# Shaping a helical minibinder against lumazine synthase

## A site of mixed chemistry

This site on bacterial 6,7-dimethyl-8-ribityllumazine synthase places nonpolar side chains among acidic and basic ones. A binder has to cover the greasy surface without leaving nearby charges stripped of water and unpaired. Every structure and outcome here comes from computer prediction, and none from experiment.

Target: MNRIEANLIAEGLKFAIVSTRWNHFIVDRLVEGAELAFVQHGGRSEDLDHYLAPGSYEVPLIARRLAESGRYDAVVCLGAVIKGDTDHYDFVAGGAANGILNTSLHTGVPVAFGVLTTDTVEQAMNRAGIKAGNKGAEAVLAMVETVNLLRQV

Starting binder, 66 residues: MSAETRRIIEALEEKAYELEEIRREILSRYRASDDDDESDELEEEIAAIDEVVLSLLKAVEKLRKL

Predicted starting complex, target first:
């Protein structure tokens, strides 16, 4: 069996980050972690373009336009949805995820779904760099690996 | 939710926003620093701000349930 593996070197890559306006205390930290991880693995901050979407419902449309543009090696979608007074939690998260998957398959450009869905603000903050890593960083690194692997396919 | 509770929530959120502005400045200095002692101090300041912001957001979350 011949194992084909990609590295995590981000040098020369250009990514679009699409984040949501909701829960900006959390989402801004996801974006921060994504940028830091990209730069730490050889990327340049100026090769990240950040687009701020009104909400999660608009993210698939924006991501598709960006993926189709030919300007980006990958698109990273970042957001946070917290259960509570947000009675559309499952609807928003499910709709965005499905649209993002369809975009990636349609365009051949990897699109990451780095949207936190948690029961509490503490759970979300912990996954945005406090106690349990940074989901934005994880999403960017997964896309770096995916782009590099796709270049060997 | 009462008008007074909503006013308290807004005040807490306002302070969290002010801390985020301070944090952004500290983070900018941290990323520009080539002095290990300064970097360590700035990192500790960022961590302390994160704890306070989390505490404020947790308080808001609880107040919204009233």
């Amino acid at each position: 069996m011949n194992r084909i593996e990609a590295n995590l070197i981000a040098e020369g890559l250009k990514f679009a980050i699409v984040s949501t306006r909701w829960n900006h205390f959390i989402v801004d930290r996801l974006v921060e972690g994504a940028e830091l991880a990209f730069v730490q693995h050889g990327g340049r901050s100026e090769d990240l373009d950040h687009y701020l979407a009104p909400g999660s419902y608009e993210v698939p449309l924006i991501a598709r336009r960006l993926a189709e543009s030919g300007r980006y090696d990958a698109v990273v979608c970042l957001g946070a949805v917290i259960k509570g007074d947000t009675d559309h939690y499952d609807f928003v998260a499910g709709g965005a995820a499905n649209g993002i998957l369809n975009t990636s398959l349609h365009t051949g450009v990897p699109v990451a779904f780095g949207v936190l869905t948690t029961d509490t603000v503490e759970q979300a903050m912990n996954r945005a760099g406090i106690k349990a890593g940074n989901k934005g960083a994880e999403a960017v690194l997964a896309m770096v690996e995916t782009v590099n692997l796709l270049r060997q396919v | 939710m009462s008008a007074e509770t909503r006013r308290i929530i807004e005040a807490l959120e306002e302070k969290a926003y002010e801390l985020e502005e301070i944090r952004r400045e500290i983070l900018s200095r941290y990323r520009a620093s080539d002095d290990d002692d300064e970097s360590d101090e700035l990192e500790e300041e960022i961590a302390a701000i994160d704890e306070v912001v989390l505490s404020l957001l947790k308080a808001v979350e609880k107040l919204r349930k009233l």

The binder's first helix lies across target Phe25, Arg29, Glu32 and Glu35, and its second covers target Val121, Glu122, Met125 and Ile130. Each mutant is made from, and compared with, the best design so far.

## Polar contacts on both helices

Glu20Asp/Arg23Val/Arg31Glu is predicted to weaken affinity sharply. In the starting design, these three first-helix residues form salt bridges to target Arg29, Glu32 and Glu35, respectively. The mutant has no reliable pose, but removing one positive charge and reversing another beside target glutamates is a plausible cause.

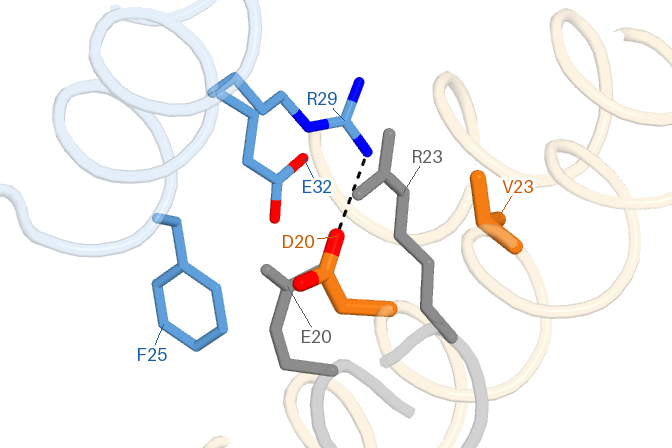
Glu20Asp and Arg23Val near target Phe25, Arg29 and Glu32, with old side chains gray, new ones orange and target residues blue. Throughout, dashed lines are the polar contacts of just the one model drawn; the text counts only contacts that most of the models share.

Asp50Lys/Glu61Val is also a far weaker binder in the model, and cannot be placed with confidence. On the second helix, Asp50 pairs with target Arg29 and Glu61 hydrogen-bonds to the backbone of target Val121. Lysine would bring like charges together, and valine's side chain cannot hydrogen-bond.

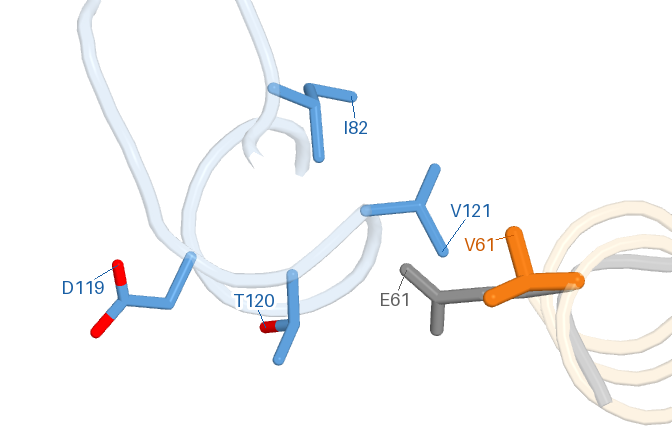
Glu61Val, laid onto the earlier pose, near target Ile82, Asp119, Thr120 and Val121.

With Tyr17Glu, predicted binding is better, and the change is kept. The tyrosine rests against target His24 and Phe25. Glutamate retains the Phe25 contact and hydrogen-bonds to His24, which probably accounts for the gain.

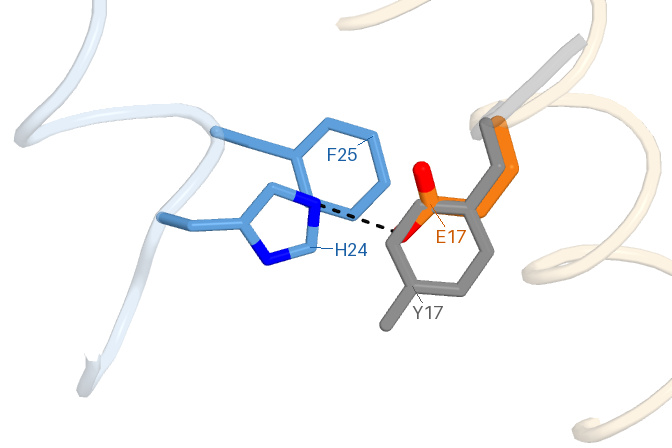
Tyr17Glu beside target His24 and Phe25.

Arg31Lys shows improved computed binding and is carried forward too. Lysine preserves the salt bridge to target Glu35 and adds contact with target Leu36, suggesting that its slimmer, flexible chain fits this edge well.

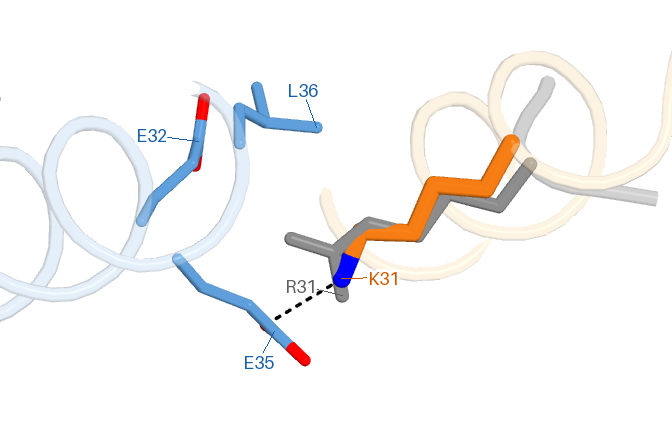
Arg31Lys near target Glu32, Glu35 and Leu36.

## The second helix and the Val121 region

Val53Trp/Lys58Thr greatly weakens predicted affinity, leaving no dependable pose. Binder Val53 only grazes target Phe25, Arg29 and Met125, but the gap may be too small for tryptophan. Threonine also gives up the salt bridge from binder Lys58 to target Glu122, so either change could be responsible.

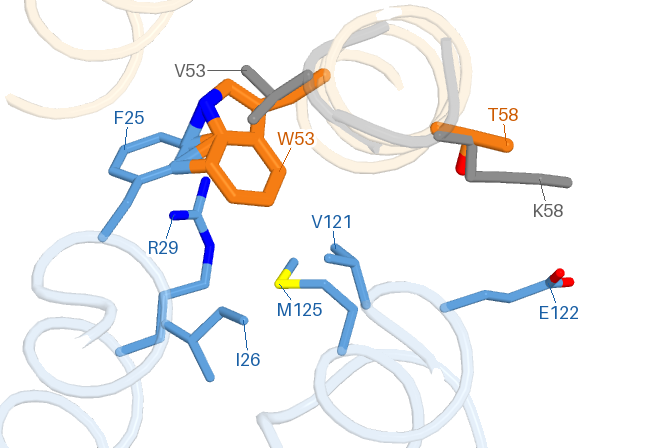
Val53Trp and Lys58Thr near target Phe25, Arg29, Val121, Glu122 and Met125.

Glu13Asn/Leu54Phe/Glu61Val is modelled as a much weaker binder. Position 13 brushes target Phe25 before and after. Phe54 keeps target Met125 but trades Glu122 and Ile130 for Arg29, while Val61 loses the backbone hydrogen bond and most contact with target Val121.

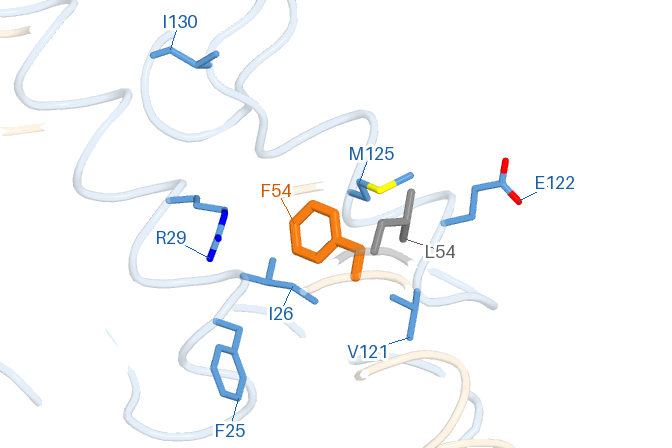
Leu54Phe among target Phe25, Arg29, Glu122, Met125 and Ile130.

Under Glu61Phe alone, predicted binding is worse. The ring lies against target Ile82 and Val121, and binder Glu43, Ile46 and Val53 gain contacts. This extra packing apparently fails to make up for the lost hydrogen bond to the target backbone.

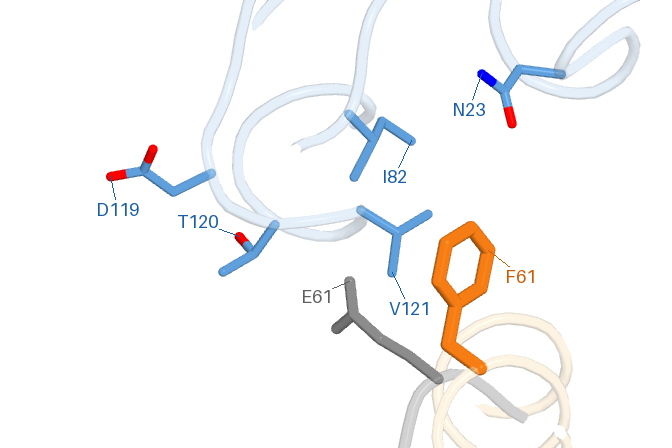
Glu61Phe near target Ile82, Thr120 and Val121.

## Around the Ile130 loop

Glu14Ala/Leu27Val/Ala47Ile shows improved binding in the model and becomes the best design so far. Position 14 stays off the target, and Val27 touches target Glu32 as leucine does. Ile47 reaches target Ile130 and Lys131, which alanine does not, and binder Tyr30 and Ile46 also settle onto Ile130. Fuller nonpolar coverage of this loop is a likely explanation, though no change is tested alone.

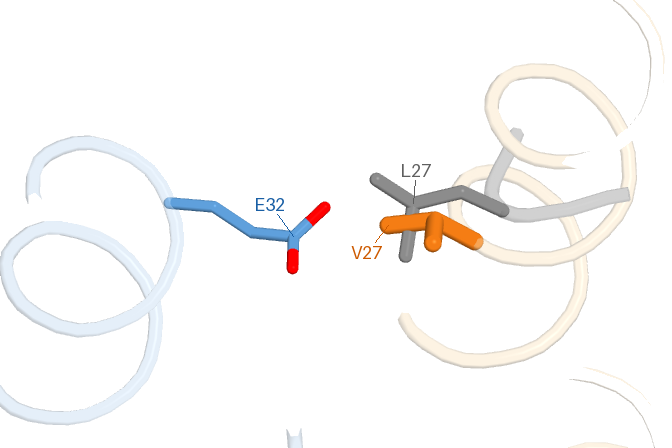
Leu27Val beside target Glu32.

Glu20Asp/Val27Phe leaves predicted affinity about the same and is not kept. Asp20 retains the contacts with target Phe25 and Arg29, so the shorter acid seems tolerable here. Phe27 extends from target Glu32 to Leu36 and Ile130 without a net benefit.

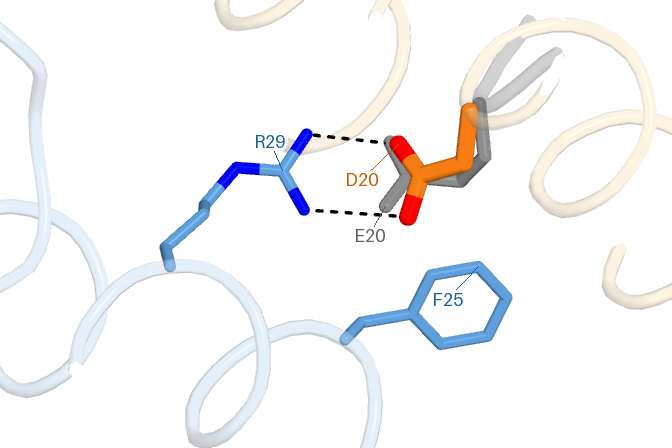
Glu20Asp beside target Phe25 and Arg29.

Glu43Asp/Ile47Val/Glu61Tyr is the weaker binder by prediction. The shorter side chains at 43 and 47 fall away from the target's Ile130 loop, as does binder Tyr30. Tyr61 hydrogen-bonds to target Asn23 and Asp85 but loses the bond to the Val121 backbone. The new bonds evidently do not offset these combined losses.

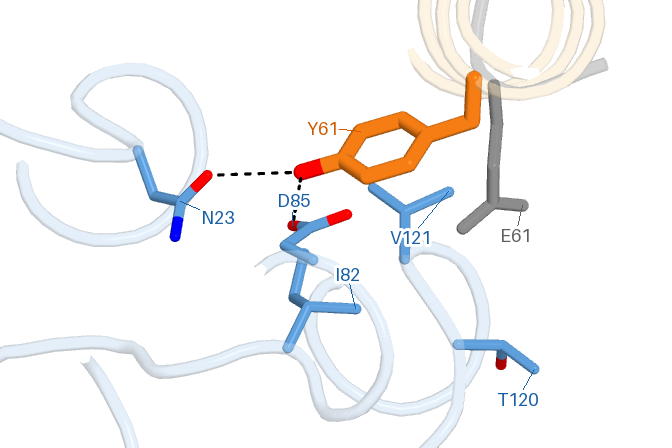
Glu61Tyr near target Asn23, Ile82, Asp85 and Val121.

## The central contacts and the outer surface

With Glu41Arg, computed binding is essentially unaffected, and the change is dropped. Neither side chain at this second-helix position makes lasting contact with the target, which may be why reversing the charge matters little.

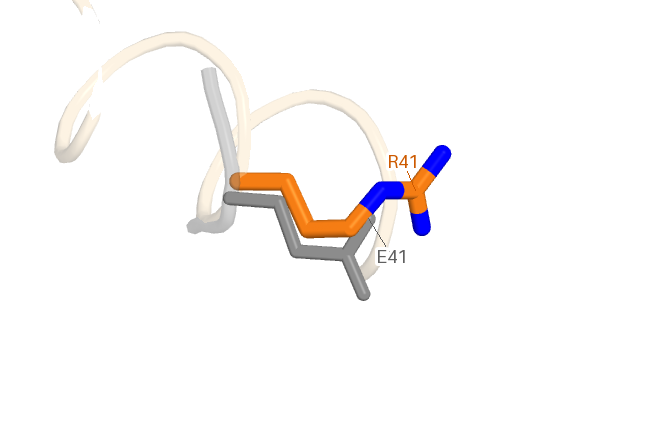
Glu41Arg, with no target residue close enough to be drawn.

Asp50Glu/Leu54Ala shows greatly reduced predicted binding, with no trustworthy pose. Binder Leu54 covers target Val121, Glu122 and Met125, and alanine would leave much of that surface bare. Glutamate keeps the charge of binder Asp50, but its extra length may disturb the pairing with target Arg29.

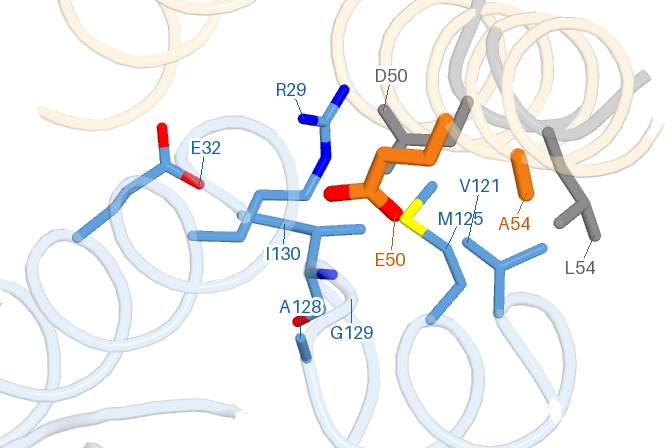
Leu54Ala and Asp50Glu, laid onto the earlier pose, near target Arg29, Val121, Met125 and Ile130.

Ala16Ile/Asp50Val/Glu61Phe is expected to weaken affinity severely, and its placement is likewise uncertain. It adds bulk where binder Ala16 meets target Phe25 and removes the acids that engage target Arg29 and the Val121 backbone. Glu61Phe is already unfavorable alone, and the other changes may compound that loss.

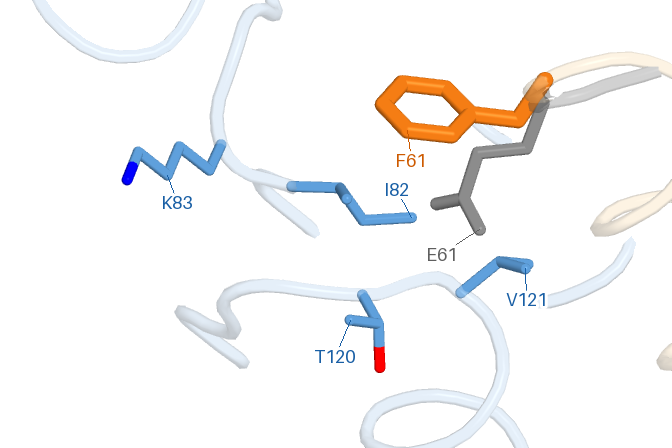
Glu61Phe, laid onto the earlier pose, near target Ile82, Lys83, Thr120 and Val121.

Glu25Lys is modelled as neither stronger nor weaker, and is set aside. This first-helix position has no steady target contact with either charge, consistent with the indifference seen at binder position 41.

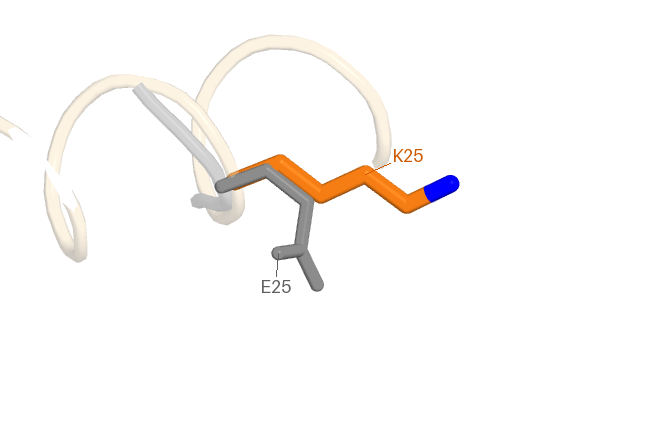
Glu25Lys, with no target residue within drawing range.

Under Ala16Val, predicted binding is worse. Both side chains touch target Phe25, so the contacts do not explain the loss. A branched residue may crowd the ring, or suit the helix less well than alanine.

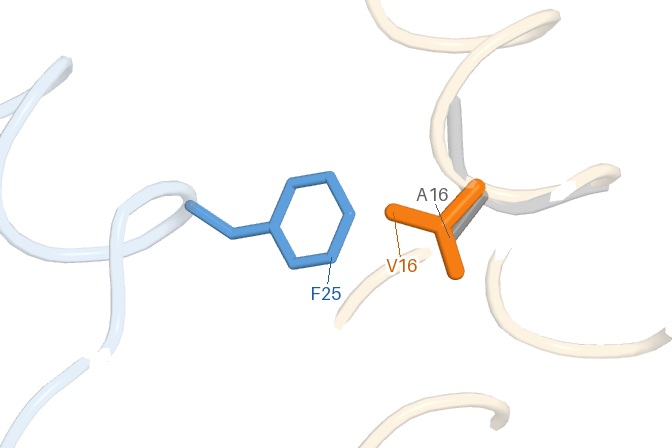
Ala16Val beside target Phe25.

Glu17Ser/Glu20Ala shows much poorer computed binding. Ser17 loses the hydrogen bond to target His24 and scarcely reaches Phe25, while Ala20 lets go of target Phe25 and Arg29. Removing the binder's Glu20 also ends a like-charge approach to target Asp28, but the lost bonds and packing seem to matter more.

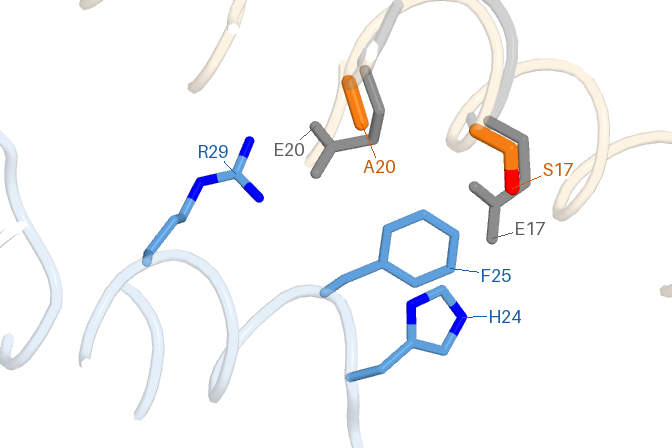
Glu17Ser and Glu20Ala near target His24, Phe25 and Arg29.

Leu54Phe on its own cuts predicted affinity steeply. Leucine spans target Val121, Glu122 and Met125, whereas the ring keeps only Met125. Binder Glu61 also loses its bond to the target backbone, suggesting that the larger side chain displaces this end of the helix.

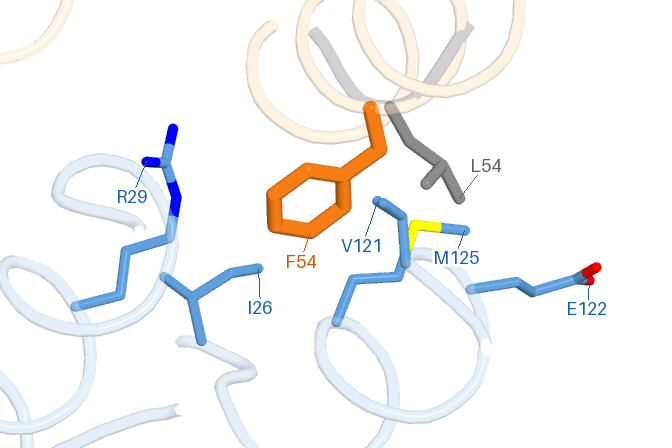
Leu54Phe near target Arg29, Val121, Glu122 and Met125.

Ile8Glu/Val52Gln is predicted to be the stronger binder and is adopted. Neither position holds a target contact before or after, and binder Ile47 even loses touch with target Lys131, so the interface offers no explanation. Polar, helix-friendly residues may simply suit these positions better than branched nonpolar ones.

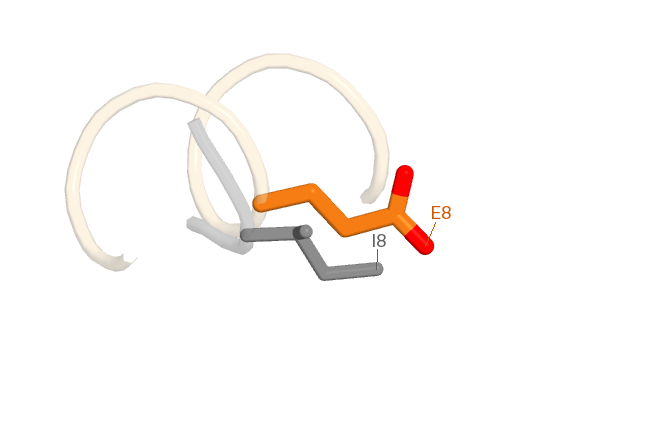
Ile8Glu, with no target residue near enough to be shown.

With Arg23Phe/Lys31Arg/Lys58Arg, modelled binding is far worse. Phe23 still rests on target Arg29 but cannot pair with Glu32. Arg31 bridges to target Glu32 and Glu35, and Arg58 keeps the bridge to target Glu122, yet binder Tyr30 and Ile47 both lose target Ile130. The lost Arg23 bridge and loop packing may both contribute, and Lys31Arg also undoes an earlier gain.

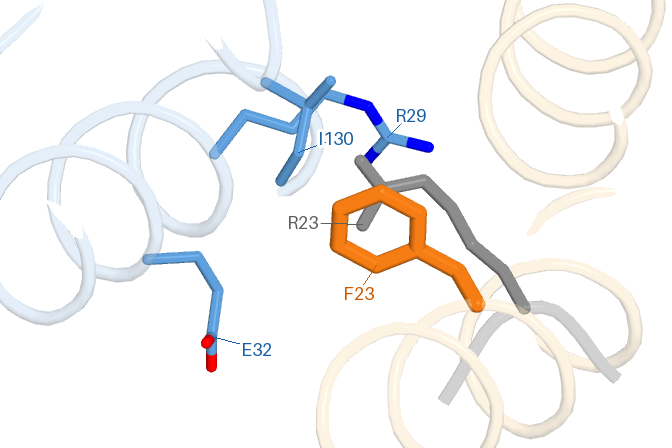
Arg23Phe near target Arg29, Glu32 and Ile130.

## The resulting design

The best design overall is Ile8Glu/Glu14Ala/Tyr17Glu/Leu27Val/Arg31Lys/Ala47Ile/Val52Gln. It has a confidently modelled interface and is predicted to bind far better than the starting design.

Final binder: MSAETRREIEALEAKAEELEEIRREIVSRYKASDDDDESDELEEEIIAIDEQVLSLLKAVEKLRKL

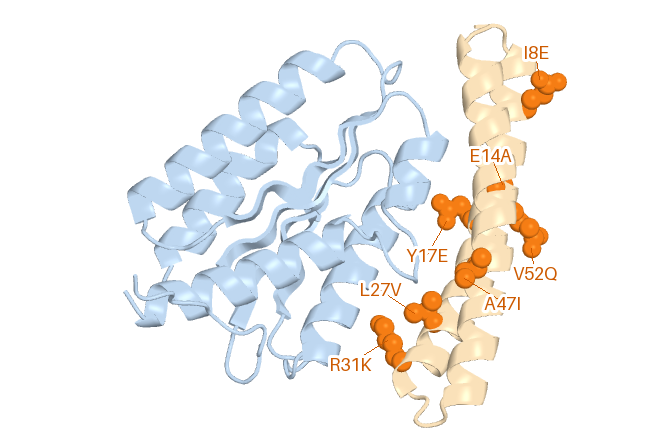
The final complex, with the target pale blue, the binder pale orange and side chains that differ from the start as orange spheres.

## What the target asks of a binder

Along the first helix, the predictions favor a small alanine at binder position 16 against target Phe25, glutamate at 17 for target His24, and an acid at 20 for target Arg29. They favor positive charge facing target Glu32 and Glu35, from Arg23 and Lys31, with lysine preferred to arginine at 31.

Along the second helix, they favor leucine at 54 over target Val121 and Met125, beside binder Val53 and Leu57, and glutamate at 61 to meet the Val121 backbone. Binder Asp50 and Lys58 pair with target Arg29 and Glu122, while binder Tyr30, Ile46 and Ile47 cover target Ile130. Support for Arg23, Ile47, Asp50, Val53 and Lys58 comes only from combined changes, and Tyr30, Ile46 and Leu57 are never varied.

The predictions argue against extra bulk at binder positions 16 and 54, against nonpolar or aromatic replacements for Glu61, and against stripping away the charged partners of the target's side chains. Away from the interface, the single charge reversals tried have little predicted effect, while polar residues at 8 and 52 are favored as a pair.